# Tuning a nanobody against a Magnetospirillum exonuclease domain protein

The starting design is a 122-residue nanobody, modelled with all three CDRs and part of its framework against an exonuclease domain-containing protein from Magnetospirillum.

Target: MSEPARYVVYDLEYTSWPGSWERGWTGPGEHREIVQIGAVRVEAAFRELESLCLLVRPRINPTLSSYFVELTGISQAALDGEGVDVVDALEGLLRFAEPDLPLVANGGDALVIAENCRLAGIANRFLGRTHDVYPHLLAATGRTHLFSADLPKLFDLDPCGRGHDALADARAVAGALAKVRFPT

Starting nanobody: QVQLQESGGGLVQAGGSLRLSCAVSGSDFNIIVVGWYRQAPGKQREFVASITNDGVTYYRDSVKGRFTISRDNAKNTVYLQMNSLKPEDTAVYYCNAIEYDPFFPDSAKSYWGQGTQVTVSS

Folding the sequences together gives this model.
């Protein structure tokens, strides 16, 4: 009898400026540096076992833009007081995922991890373990576009907190995956 | 620019079968979902079936078990095999493709074909 499959569902908030999304972060000095990691470890049917929430101090742009602060609610004071270095944060996420758990996100957060590994000069130890579930959520809903912040309303989930909060958004993704019966 | 061409529609008797094709052409990169939608006269367009770039399929409940979506990556073509057709399946069927670059989430683009008529007579 096999044990139930377990996964980590994660979400990232990363530095952004007005128009970053449209420019693809090509503005002067713009990078996608991680500021928040939110994650939940879940078992079959995406029932939450544990959660992780880390604030991360960017190395290149450590002063958050007012746009990012307004978008996410993450204050500079909280980041300065509680934030950890990106290498320590990524090691924390890796430990949370145990040696063998898959990590899933809604969108390209695995590419943001890869970018942050490159910027920090470290090997990407998440290769082969990450999966983007955005195609599956689109296909299952029949929608042509969606964001993580829209998932609670779309799937009639209990409130998970504010949008653009990484732990709340990870919980919303986990809830949506449970509702669409995503294969584990 | 991504372009979609549906084919395979027509008139068929109830209980019959049709196979729709959606040929995807142009600068076809990062297509993550292809779906079929239908619109009967006087009704809103509704989802029928979809397939992800890694082959996972989803269906509207009323067609599950009768319709099969599949893809042939060598031909850049998605098929909808429609069996046990009913008069209620009569509609214009549209193919939709979603182009997505994970680094640019707001860049998701949706492309539609012109549609192919399916008519199921009793």

Numbering runs sequentially along each chain, without an antibody scheme. Every structure and outcome here is computed, and none has been confirmed by experiment.

The nanobody's CDR1 (I32, V33) and CDR2 (S50, T52, D54, V56, Y58) gather around the target helix spanning Y134 to A140. Framework residues Y37 and F47 rest on the target's loop residue G142, while CDR3 stretches across to the target's L111, R32 and W21.

## Variant 1: N53L, Y58F, P102K

Under N53L, Y58F and P102K, interaction with the target is predicted to be strongly disfavoured. No reliable pose emerges. In the starting nanobody, N53 has no lasting contact, Y58 lies against target A139 and A140, and P102 meets target L111. Losing the tyrosine hydroxyl or placing a charge beside leucine could each be costly.

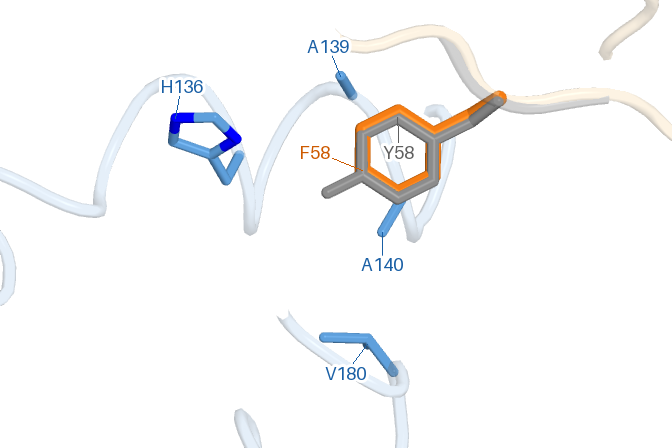
Y58F overlaid on the earlier pose near target H136, A139 and A140, with the old side chain gray, the new one orange and target residues blue. Throughout, dashed lines are the polar contacts of just the one model drawn; the text counts only contacts that most of the models share.

## Variant 2: F103R, D106S, A108S

All told, F103R, D106S and A108S give stronger predicted binding, making this the best design so far. In CDR3, R103 keeps the backbone hydrogen bond to target R32 but loses phenylalanine's packing against target R32 and L111. S106 removes a negative charge near target E22 and hydrogen-bonds to the backbone of target W21. Position 108 remains peripheral. Relieved repulsion is a plausible explanation, though no mutation is tested alone.

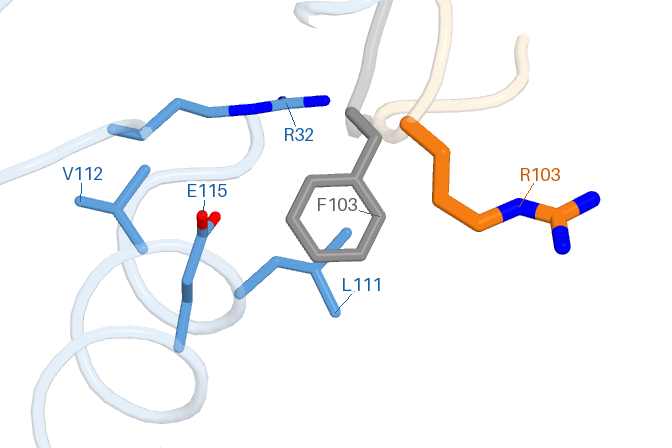
F103R beside target R32, L111, V112 and E115.

## Variant 3: D54G, V56E, Y58D

If D54G, V56E and Y58D are made, binding is likely to be far poorer. The nanobody cannot be placed with confidence. All three original CDR2 residues touch target H136, D54 through a hydrogen bond. Glycine cannot supply that side-chain bond, and the new acids probably suit the alanine-bearing helix face poorly.

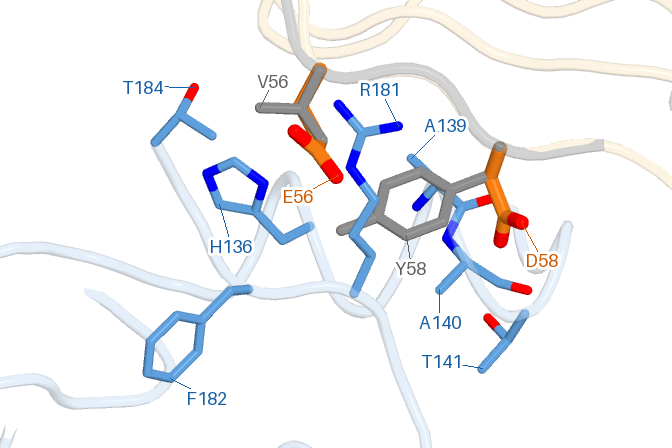
Y58D and V56E overlaid on the earlier pose near target H136, A139 and A140.

## Variant 4: I32Y, Y58T, Y100N

With I32Y, Y58T and Y100N, predicted recognition of the target is much poorer than in the best design so far. The pose becomes uncertain. The nanobody's I32 and Y100 both lean on target Y134, so enlarging one and shrinking the other may spoil their fit. Threonine also lacks the reach of Y58.

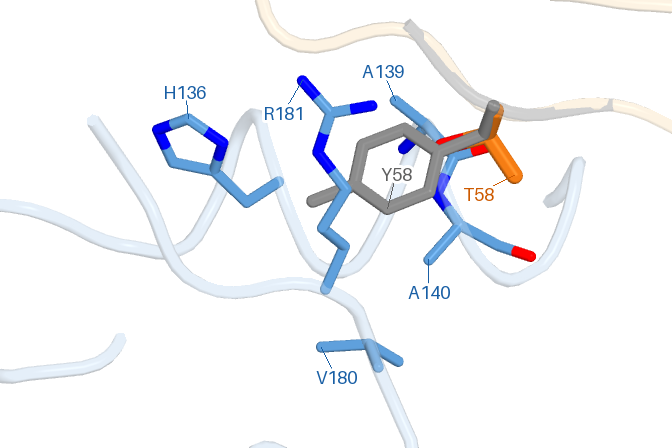
Y58T overlaid on the earlier pose near target H136, A139 and A140.

## Variant 5: S106L

For S106L, predicted affinity is about level, and the mutation is not kept. Leucine trades serine's hydrogen bond to the target W21 backbone for packing against target W21, E22 and F147. The nanobody's Y37 also loses its packing on target G142. These gains and losses seem to cancel.

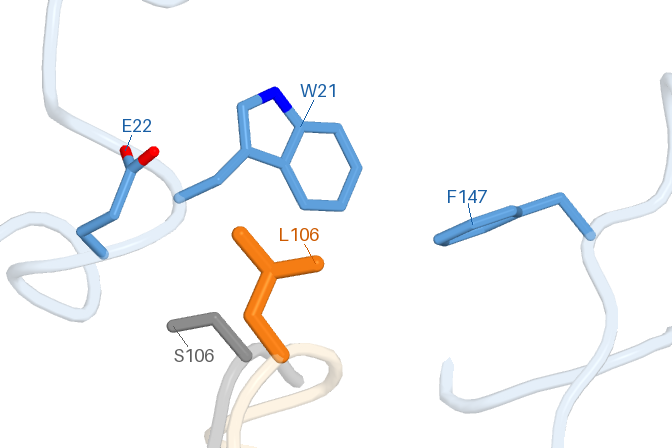
S106L beside target W21, E22 and F147.

## Variant 6: V33R, D54N, F104Y

Now, when it comes to V33R, D54N and F104Y, predicted binding gets much worse. No dependable pose is found. Beforehand, V33 sits against target P135 and A139, D54 bonds to target H136, and F104 touches target G24. A long, charged arginine on the nonpolar patch is a likely culprit, though the other mutations may contribute.

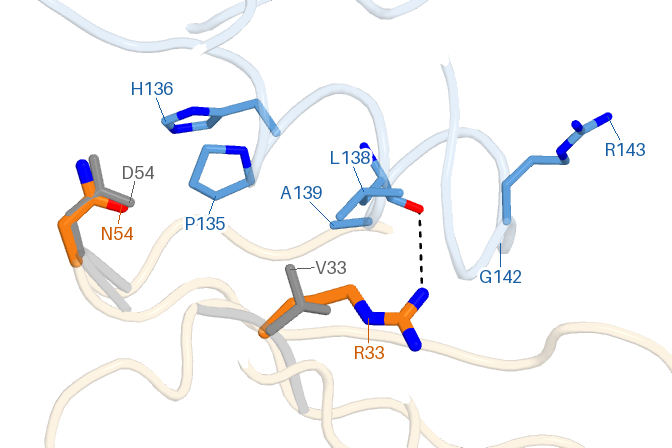
V33R and D54N near target P135, H136, L138 and A139.

## Variant 7: V33T

Under V33T, interaction is expected to be heavily disfavoured. This single CDR1 mutation leaves no convincing pose. Threonine is nearly valine's shape, with a hydroxyl replacing a methyl. Against target P135 and A139, that hydroxyl would probably lose its water without gaining a partner, which suggests this spot needs a nonpolar side chain.

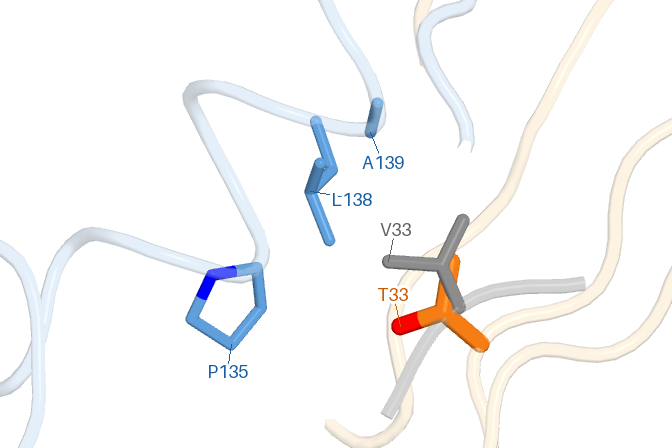
V33T overlaid on the earlier pose near target P135, L138 and A139.

## Variant 8: T52N, Y58I, I98T

All told, the T52N, Y58I and I98T variant is predicted to bind far more weakly. Its placement is unresolved. The nanobody's T52 normally rests on target P135 and H136, and I98 on target L138 and T144. Both become more polar while position 58 loses its ring, so packing may suffer all along the helix.

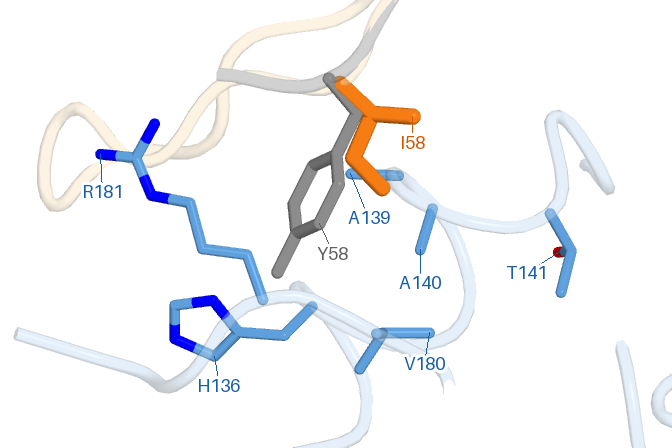
Y58I overlaid on the earlier pose near target H136, A139 and A140.

## Variant 9: I98V, S107D

If I98V and S107D are made, binding is likely to be better, and this becomes the best design so far. In CDR3, the smaller valine still meets target L138 and T144, while position 107 has no stable contact before or after. S106 gains packing on target W21, but Y58 loses target H136 and F104 loses target G24. The contacts do not clearly explain the improvement.

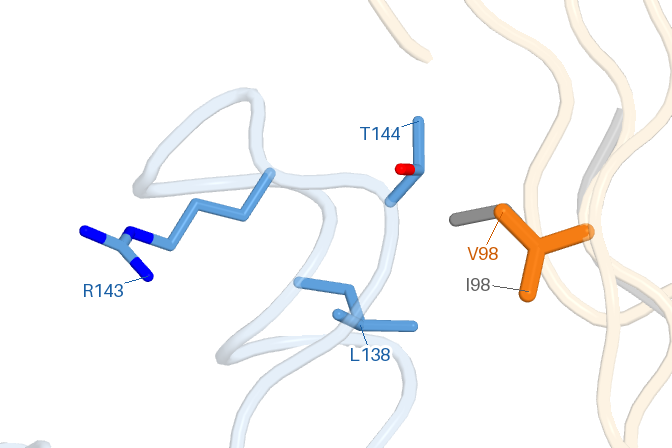
I98V beside target L138, R143 and T144.

## Variant 10: S106D, K109V, S110A

With S106D, K109V and S110A, modelled recognition is poorer than in the best design so far. The nanobody's D106 hydrogen-bonds to target W21 and touches target F147, but serine's bond to the W21 backbone is gone. Position 109 stays out of contact, and A110 keeps target T144. Elsewhere, V33 loses target L138 while S108 gains hydrogen bonds. Restoring an acid in the region of target E22 may contribute to the decline.

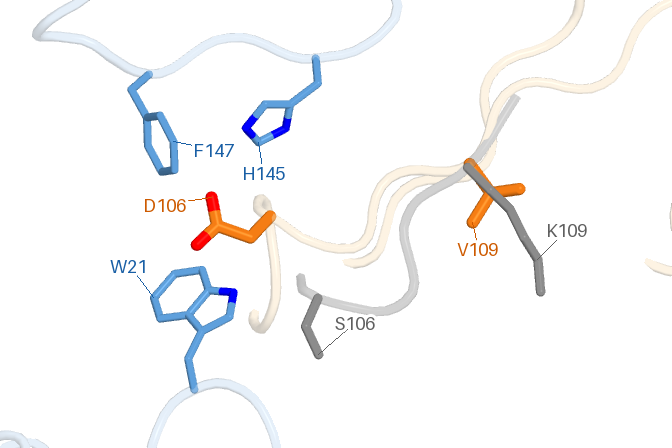
S106D and K109V near target W21, H145 and F147, with the old binder overlaid on the new pose.

## Variant 11: V33F, Y58F, P105R

For V33F, Y58F and P105R, predicted affinity falls sharply. The nanobody's F33 keeps target P135 and A139 but loses L138, and F58 leaves the target's alanines for H136 and V180. R105 retains target W21 and adds contacts with target Y134 and the L146 backbone. These additions apparently cannot offset looser packing on the helix, where the nanobody's I32 and V98 also lose contacts.

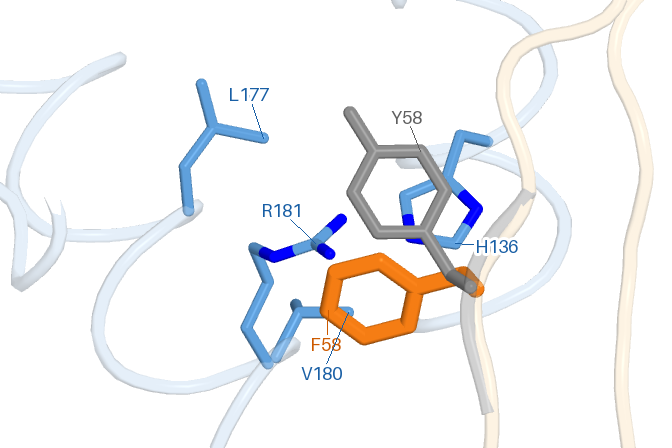
Y58F near target H136, V180 and R181, with the old binder overlaid on the new pose.

## Variant 12: R103W

Now, when it comes to R103W, predicted binding gets better, giving a new best design so far. At this CDR3 position, arginine was touching only target L111. Tryptophan lies against target R32, L111, V112 and E115, and its backbone hydrogen-bonds to R32. The broad ring probably covers this partly nonpolar patch better, without bringing a positive charge near the target's arginine. The nanobody's F104 also regains target G24.

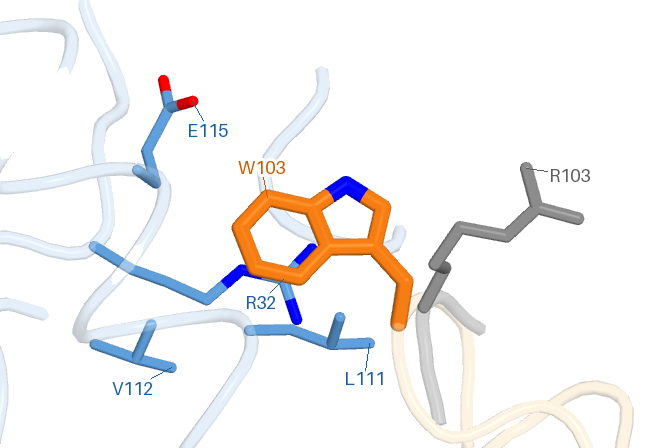
R103W beside target R32, L111, V112 and E115.

## Variant 13: S50R, N53I, Y100L

Under S50R, N53I and Y100L, interaction is predicted to be strongly disfavoured. No trustworthy pose results. The nanobody's small S50 bonds to the backbone of target A139, where arginine may not fit. Leucine cannot reproduce Y100's hydrogen bond to target D132, while N53 only grazes target P135.

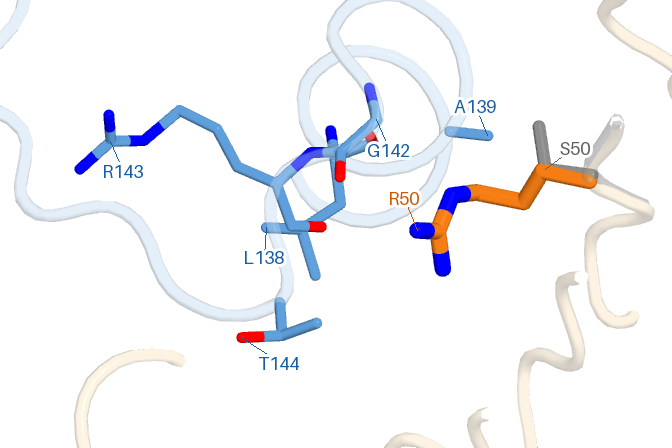
S50R overlaid on the earlier pose near target L138, A139 and G142.

## Variant 14: D54E, N96D, S106R

All told, D54E, N96D and S106R give weaker predicted binding. The nanobody's longer E54 loses the hydrogen bond to target H136, and position 96 still only brushes target T144. R106 forms a salt bridge with target E22 but gives up serine's bonds to the target W21 and E22 backbone. The new charge pair apparently does not repay these losses.

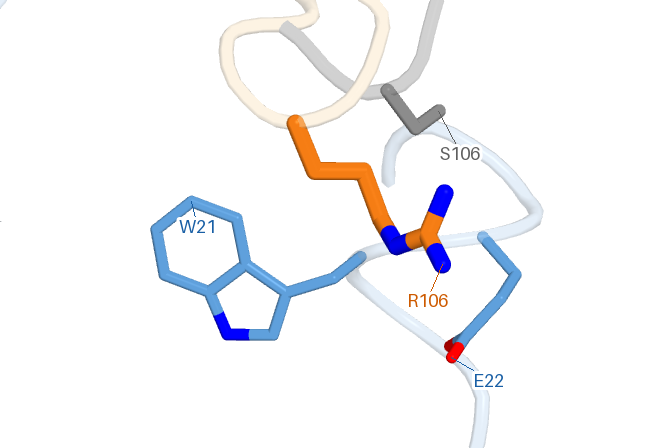
S106R beside target W21 and E22.

## Variant 15: V33E, Y58F

If V33E and Y58F are made, binding is likely to be far poorer. There is no credible pose to inspect. Glutamate would put a charge where V33 meets target P135, L138 and A139. The result fits the sensitivity seen with V33T, although losing the Y58 hydroxyl may matter too.

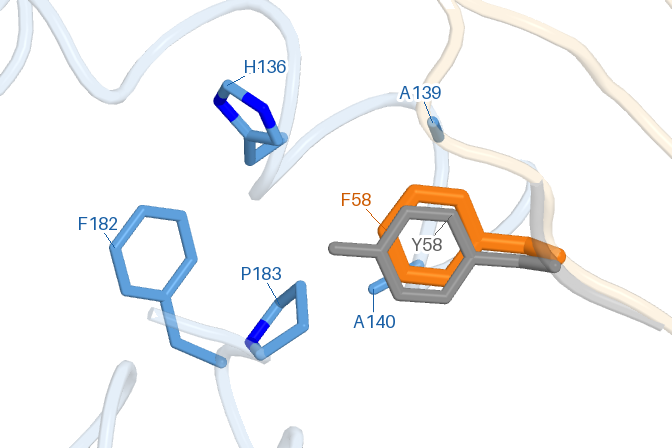
Y58F overlaid on the earlier pose near target H136, A139 and A140.

## Variant 16: I32V, V33F, Y58N

With I32V, V33F and Y58N, computed recognition is far poorer than in the best design so far. The nanobody shifts: V32 loses target Y134 and P135, F33 retains only target P135, and N58 leaves the target's alanines and merely skims F182. The bulky ring at 33 may push the helix away, suggesting that size matters there as well as polarity.

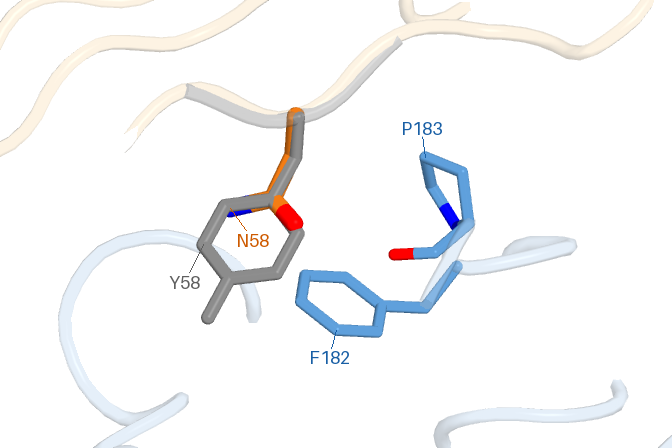
Y58N near target F182 and P183, with the old binder overlaid on the new pose.

## Variant 17: V56D, Y58L, S106T

For V56D, Y58L and S106T, predicted affinity drops steeply. The pose moves, and the nanobody's Y37 and F47 lose their packing on target G142. D56 hardly reaches target H136, L58 swaps the target's alanines for H136 and R181, and T106 loses serine's contacts. Weakened CDR2 packing may be what lets the nanobody slip.

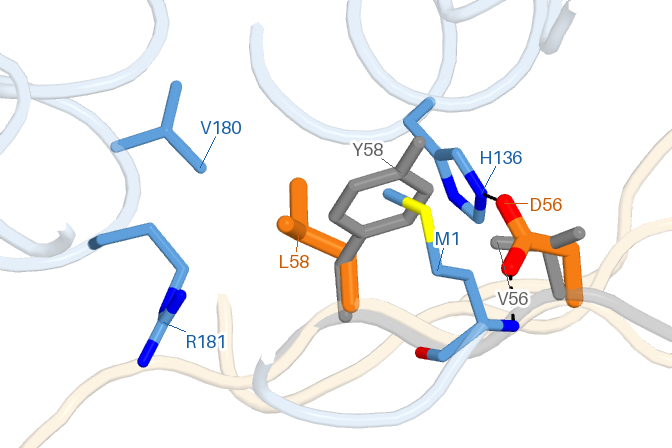
Y58L and V56D near target H136, V180 and R181, with the old binder overlaid on the new pose.

## Variant 18: V56P, Y100V, S110P

Now, when it comes to V56P, Y100V and S110P, predicted binding gets much worse. No firm pose is obtained. Valine lacks the ring and hydroxyl with which Y100 engages target Y134 and D132. The prolines may also distort the nanobody's backbone where V56 meets target H136 and P183, and where S110 meets target T144.

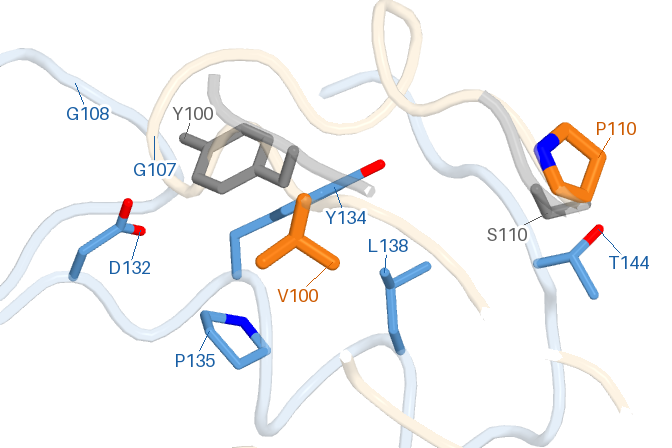
Y100V and S110P overlaid on the earlier pose near target D132, Y134 and T144.

## What this target wants from a binder

The best design overall is variant 12, which differs from the start by I98V, F103W, D106S, S107D and A108S. It is predicted to bind far better than the starting nanobody, with a confidently modelled interface.

Final nanobody: QVQLQESGGGLVQAGGSLRLSCAVSGSDFNIIVVGWYRQAPGKQREFVASITNDGVTYYRDSVKGRFTISRDNAKNTVYLQMNSLKPEDTAVYYCNAVEYDPWFPSDSKSYWGQGTQVTVSS

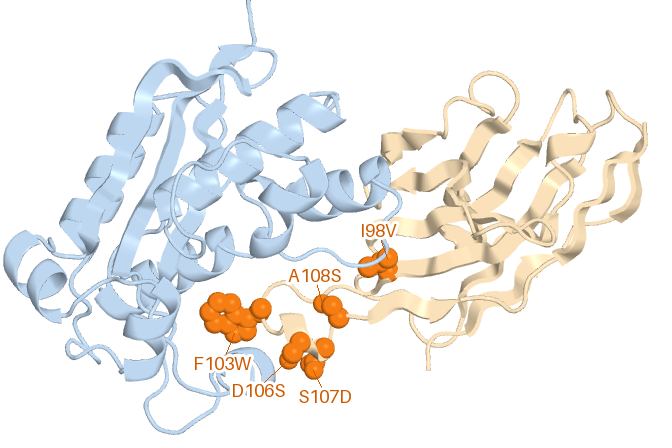
The final complex, with the target pale blue, the binder pale orange and side chains that differ from the start as orange spheres.

The predictions favour preserving the fit around the target's Y134 to A140 helix. The clearest requirement is a small, nonpolar valine at nanobody position 33, where even threonine fares badly. Around it, they favour aliphatic residues at 32, 56 and 98, small hydroxyl-bearing ones at 50 and 52, aspartate at 54 for target H136, and tyrosines at 58 and 100. That evidence comes from combined mutations: every variant replacing Y58 fares far worse, but none changes it alone. Framework Y37 and F47 cover target G142 and were never varied.

In CDR3, the predictions favour tryptophan at 103 against target R32, L111, V112 and E115, and serine or leucine at 106 beside target W21 and E22. They argue against an acid at 106, against polarity or bulk at 33, and against new charges on the face that meets the helix.